Biochemist: The site on this putative lyase from Methanobrevibacter woesei is mostly strand surface, with greasy side chains lying among charged ones. How does a binder cover the first kind without paying too much to strip water from the second? We start from an 80-residue minibinder.

Target: METIIYSTLQFNIMNIRYTTIIVNDMEESVNFYKEVFGFEVEKELNMPDKQIKFLTGENGSGVELIKEEDTEIGLNAIAVSVDDVEKAIEEIKSKIPTVEVQIVDVPNGKLGFVSDPNGVTIAISQK

Starting binder: NDEEFSEEEIEEAKRKLEKNVEFLKKLAKEFRKEGDDEKAKEIESLIKILRNFIKELDKNKSSYHEAQDIIYAFLGILFQ

Co-folded model of the target and the binder:
Amino acid sequence: METIIYSTLQFNIMNIRYTTIIVNDMEESVNFYKEVFGFEVEKELNMPDKQIKFLTGENGSGVELIKEEDTEIGLNAIAVSVDDVEKAIEEIKSKIPTVEVQIVDVPNGKLGFVSDPNGVTIAISQK
Amino acid sequence: NDEEFSEEEIEEAKRKLEKNVEFLKKLAKEFRKEGDDEKAKEIESLIKILRNFIKELDKNKSSYHEAQDIIYAFLGILFQ
């Protein structure tokens, strides 16, 4: 009985996958992460209003760099993955009952969004 | 952190989100042409989510920033 409970808790481990950073200068920022940390640009998107580059290291984690006018520069979000998004949301609400959690349905489950005390978005997704 | 938005600011936010939707439609089409129907379906679900945010902008002035956070997170997950 206790083994089943502990196995469930072990499988609901949170991993930080990447951080989202609003940058002032895309080329300068990309060069920093490539030269200092050895990250590689994995994907680029040039949307009409923003430029997005995804940089990753060897373990698959990394940064999402975004150049977008009129947006506060710096740490915007932390993306975390969990074994069970609904369970993670229940645990968050049990610890902070007044927290507001936005839930978005996606084809393979749910995305959760909460703000930390500093206004950083925590994006919660399925492993 | 909600802010009061003028009608002009709301219309500009709608235009930006509609441009985001049009870009995402093209991206989904490209994935289908390459045979990646799973990524195309994920992008199409994001499009649906964004259209709901566009509809709610007149009613909830903070919805633009929420929509942008969803775009960042969804694309980050999709391309990892």

Structural biologist: Its three helices all reach the target, the third most extensively. Every structure and binding outcome here is computed, and none is measured.

Biochemist: The first trial puts glutamine in place of the binder's Ile49, in helix 2.

Structural biologist: Ile49 rests against the target's Val104, and the variant underperforms the starting design in silico. Glutamine still reaches the valine, but a polar amide is probably a poorer partner for a hydrocarbon side chain.

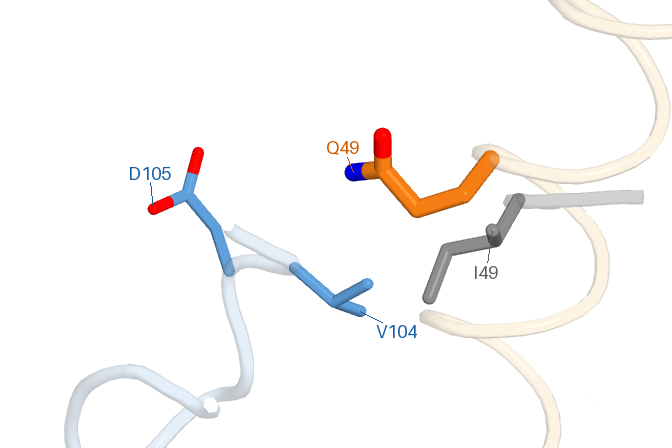
Glutamine in place of Ile49 near Val104 and Asp105, with the old side chain gray, the new one orange and target residues blue. Throughout, dashed lines are the polar contacts of just the one model drawn; the description keeps to bonds found in a majority of the models.

Biochemist: What about asparagine in place of the binder's Tyr64, in helix 3?

Structural biologist: Tyr64 only grazes the target's Asp49 and Glu68. The variant underperforms by a wide margin in silico, with no reliable placement on the target. Such light contacts don't explain that; perhaps the ring supports the binder's own structure.

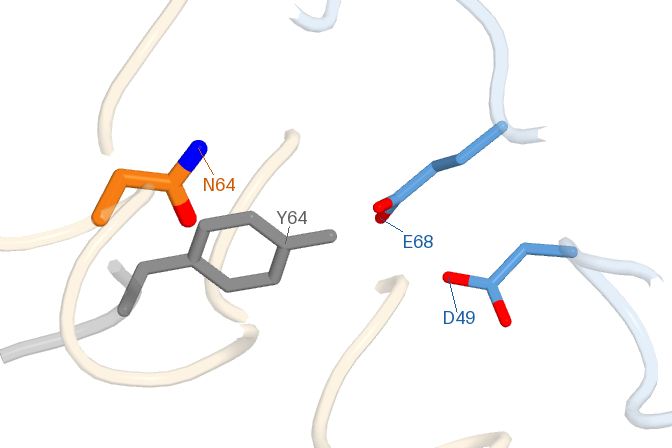
Asparagine in place of Tyr64, with the target's Asp49 and Glu68.

Biochemist: And leucine in place of Tyr72, on the same helix?

Structural biologist: That tyrosine lies against the target's Lys50, Ile66 and Asn76 and hydrogen-bonds to its Glu68. In silico, leucine underperforms. It keeps Lys50 and Ile66 but loses the other partners, suggesting that this position benefits from a polar tip that reaches Glu68.

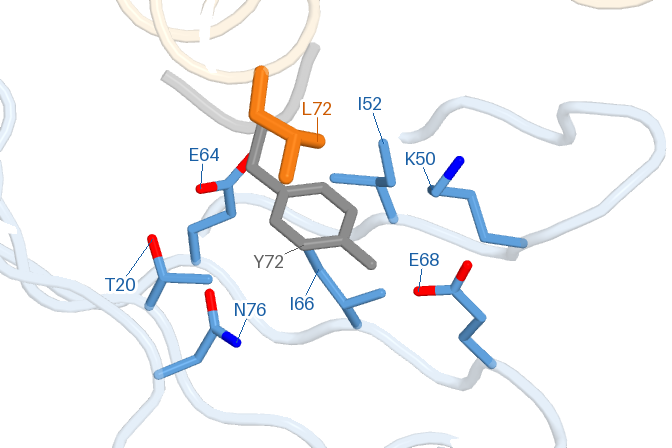
Leucine in place of Tyr72, with target residues including Lys50, Ile66, Glu68 and Asn76.

Biochemist: Suppose the binder has aspartate in place of Phe74.

Structural biologist: Phe74, in helix 3, touches the target's Val106. This substitution underperforms severely in silico, and no convincing complex emerges. A short carboxylate cannot cover what the ring covers, and is likely costly to bury against valine.

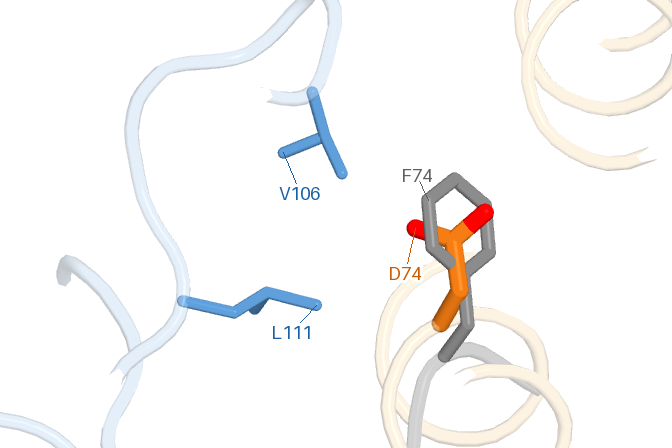
Aspartate in place of Phe74, beside the target's Val106 and Leu111.

Biochemist: How does isoleucine in place of the binder's Leu27 fare?

Structural biologist: Leu27 extends from helix 1 to the target's Leu45. Its isomer underperforms in silico and only brushes that leucine. Isoleucine branches closer to the backbone, so shape seems to matter even when greasiness is preserved.

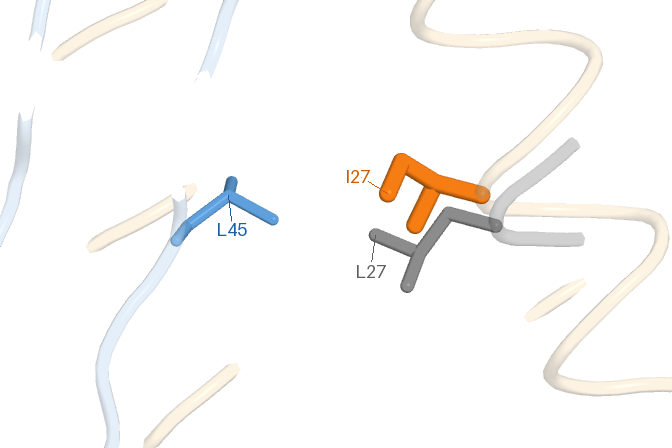
Isoleucine in place of Leu27, next to the target's Leu45.

Biochemist: What happens with glutamate in place of the binder's Ile49?

Structural biologist: Again the isoleucine's partner is the target's Val104. The variant underperforms heavily in silico, and its position on the target is uncertain. Glutamate resembles glutamine in size, so the extra damage plausibly comes from charge, set against a valine and near the target's Asp105.

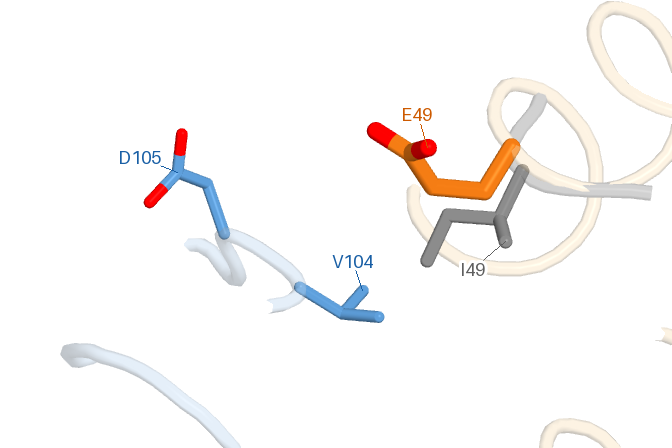
Glutamate in place of Ile49, with the target's Val104 and Asp105.

Biochemist: Take glutamine in place of the binder's Ile70.

Structural biologist: From helix 3, Ile70 contacts the target's Val104 and Phe113. The change underperforms in silico. Glutamine keeps Phe113 and hydrogen-bonds to the target's Gln102, but leaves Val104, and the binder's Asn20 loses its bond to the target's Asp49. The new bond apparently does not repay those losses. The working design is still the starting one.

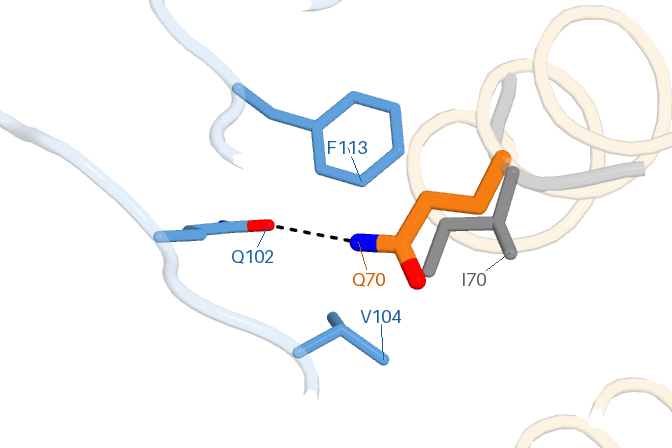
Glutamine in place of Ile70, among the target's Gln102, Val104 and Phe113.

Biochemist: And aspartate in place of Asn60, in a binder loop?

Structural biologist: Asn60 has no lasting contact with the target. The variant outperforms the working design in silico, so Asp60 is carried forward. It makes no stable contact either. Elsewhere, the binder's Asn20 gains a hydrogen bond to the target's Lys50, while its Gln80 meets the target's Phe54 and bonds to the Val63 backbone. Any effect is presumably indirect, and the contacts don't reveal how it arises.

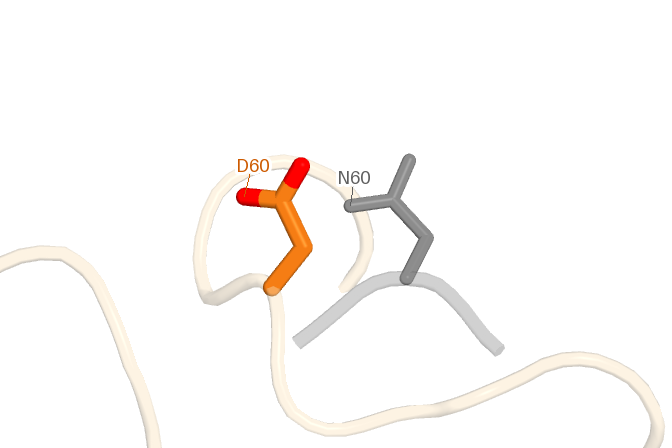
Aspartate in place of Asn60, with no target residue close enough to draw.

Biochemist: With Asp60 retained, what does lysine in place of Gln80 do?

Structural biologist: This terminal binder residue lies against the target's Tyr18 and Phe54 and bonds to the Val63 backbone. Lysine underperforms the working design in silico, keeping only Tyr18. Its positive charge may be unwelcome near the target's Arg17.

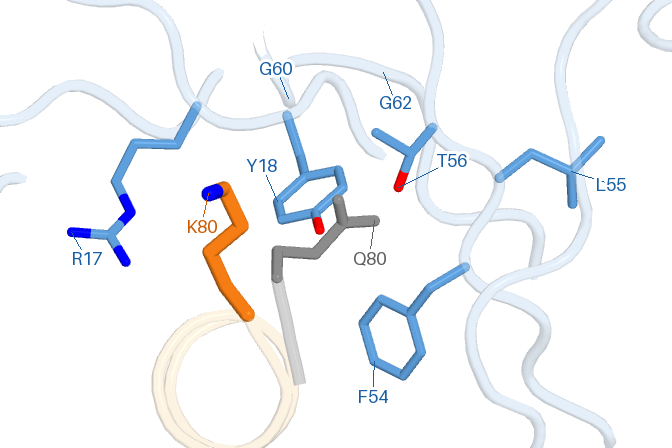
Lysine in place of Gln80, with target residues including Arg17, Tyr18 and Phe54.

Biochemist: What of arginine in place of the binder's Ile77?

Structural biologist: Ile77, in helix 3, sits against the target's Arg17 and Ser125. In silico the variant underperforms drastically, with no dependable binding arrangement predicted. A long cation is probably hard to fit there, particularly beside another arginine.

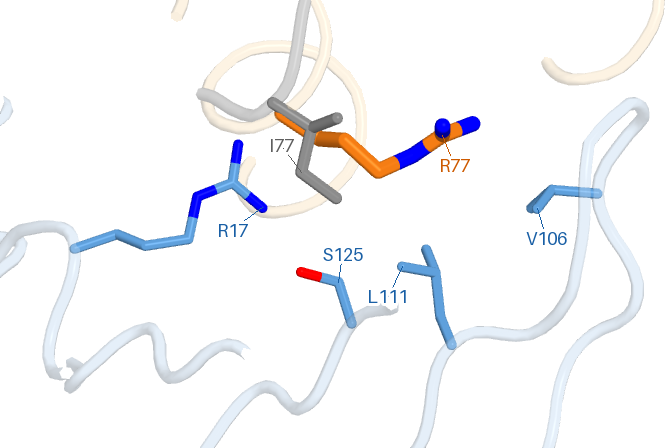
Arginine in place of Ile77, near the target's Arg17, Val106, Leu111 and Ser125.

Biochemist: And arginine in place of Leu75, along that helix?

Structural biologist: Leu75 nestles against the target's Leu45. This one underperforms by a large margin in silico. Arginine turns to the target's Ile52 and forms a salt bridge with its Glu64, but the binder shifts, and its Asn20 and Gln68 both lose hydrogen bonds to the target's Lys50. The ion pair seems to come at the expense of the wider fit.

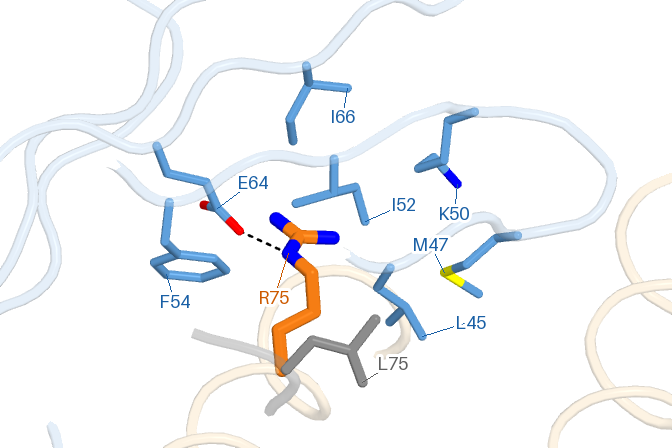
Arginine in place of Leu75, with target residues including Leu45, Ile52 and Glu64.

Biochemist: How about lysine in place of the binder's Tyr72?

Structural biologist: The tyrosine still touches the target's Lys50, Ile66 and Asn76 and bonds to Glu68. Lysine greatly outperforms it in silico and joins Asp60 in the working design. It gives up Asn76, but stays against Lys50 and Ile66 and forms a salt bridge with Glu68. That suggests why it differs from leucine: its hydrocarbon stem preserves packing while its charged tip satisfies the carboxylate. Contacts change elsewhere too, with the binder's Lys41 reaching the target's Pro107 and its Ser45 bonding to the target's Asp105 backbone.

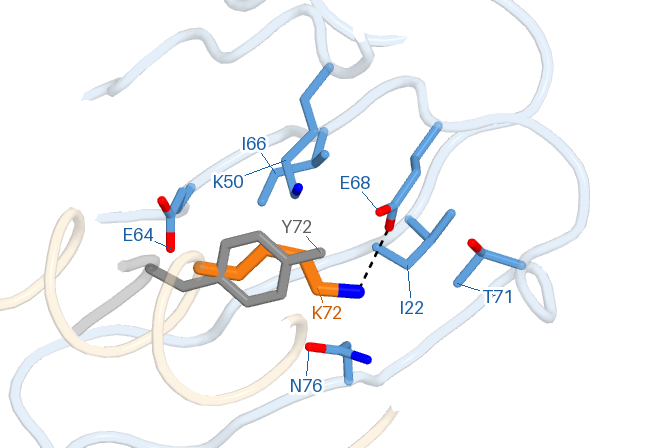
Lysine in place of Tyr72, with target residues including Lys50, Ile66, Glu68 and Asn76.

Biochemist: On that background, consider isoleucine in place of the binder's Asp69.

Structural biologist: Asp69, in helix 3, now hydrogen-bonds to the target's Asn76. The substitution underperforms in silico. Isoleucine leans on the target's Thr121 but cannot make that bond, and the binder's Lys41 and Glu42 lose the target's Pro107. A polar group probably suits this spot better.

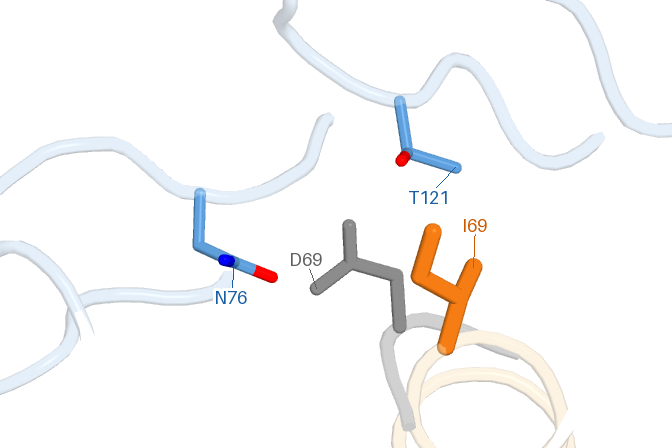
Isoleucine in place of Asp69, with the target's Asn76 and Thr121.

Biochemist: What does leucine in place of the binder's Glu66 give?

Structural biologist: Glu66, also in helix 3, lies along the target's Gln102 and hydrogen-bonds to it. Leucine underperforms in silico. It touches Gln102 and adds the target's Phe113, but the bond disappears, as does that between the binder's Asp69 and the target's Asn76. Extra greasy contact appears not to compensate.

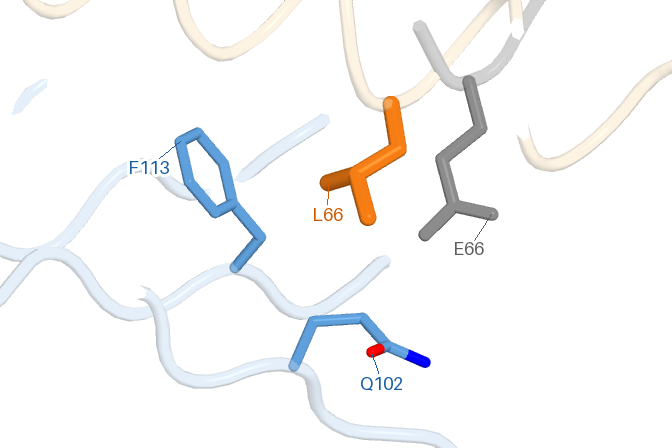
Leucine in place of Glu66, beside the target's Gln102 and Phe113.

Biochemist: And tryptophan in place of the binder's Gln68?

Structural biologist: That helix 3 glutamine hydrogen-bonds to the target's Lys50. In silico, tryptophan underperforms by a long way. The ring settles against the target's Met47 and Lys50 without that bond, and the binder's Ser45 and Asp69 lose their hydrogen bonds too. Its bulk may disturb how the helices sit.

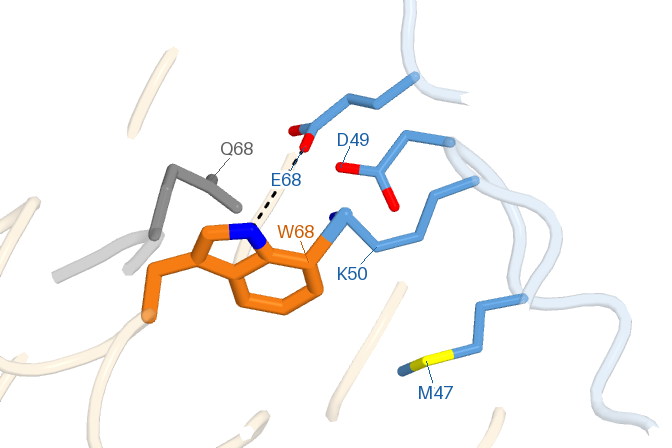
Tryptophan in place of Gln68, near the target's Met47, Asp49, Lys50 and Glu68.

Biochemist: What about asparagine in place of the binder's Gln80?

Structural biologist: Here Gln80 touches the target's Tyr18 and Phe54, bonds to the Val63 backbone, and uses its own backbone to bond to Arg17. Asparagine roughly matches the working design in silico, so glutamine stays. Only the Tyr18 contact survives, which suggests the others are dispensable and that lysine's trouble lies more in its charge or length.

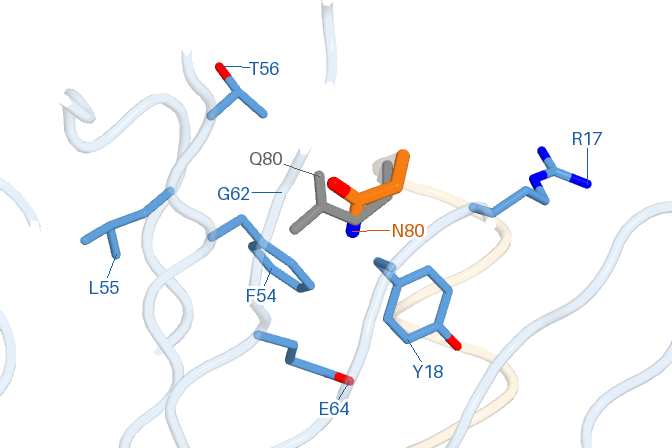
Asparagine in place of Gln80, with target residues including Arg17, Tyr18 and Phe54.

Biochemist: Which design comes out best overall?

Structural biologist: The one with aspartate in place of Asn60 and lysine in place of Tyr72. It far outperforms the starting design in silico, and its interface is predicted with confidence.

Final binder: NDEEFSEEEIEEAKRKLEKNVEFLKKLAKEFRKEGDDEKAKEIESLIKILRNFIKELDKDKSSYHEAQDIIKAFLGILFQ

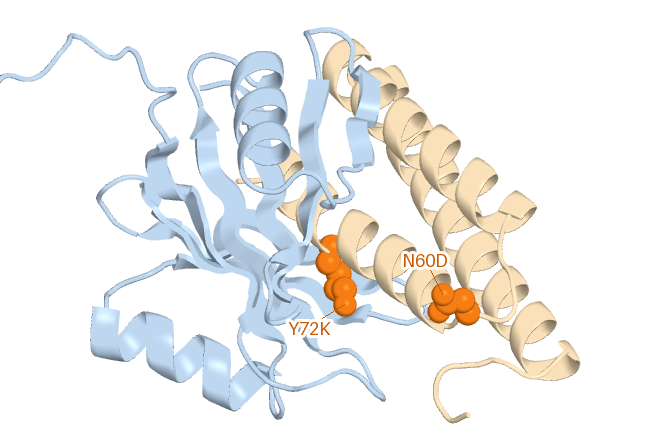
The final complex, with the target pale blue, the binder pale orange and the side chains that differ from the start as orange spheres.

Biochemist: So what does this target want from a binder?

Structural biologist: The predictions favor well-fitted hydrophobic side chains over its greasy patches. The binder's Leu27 and Leu75 cover the target's Leu45, Ile49 meets Val104, and Ile70, Phe74 and Ile77 gather around the target's Phe113. The binder's Phe23 and Phe79 also lie against the target's Leu45, though neither is varied here.

Alongside that packing, they favor matched polar groups: the binder's Glu66 for the target's Gln102, Gln68 for Lys50, Asp69 for Asn76, and especially Lys72 for Glu68. They also prefer Tyr64 and Asp60 in the binder, for reasons the contacts leave unclear, and accept either amide at position 80.

They disfavor polar or charged replacements at the hydrophobic positions, greasy or bulky ones at the hydrogen-bonding positions, and lysine at the binder's end. A new salt bridge is favored where the surrounding packing survives, as with Lys72, and is best avoided where it accompanies a displaced binder, as with Arg75.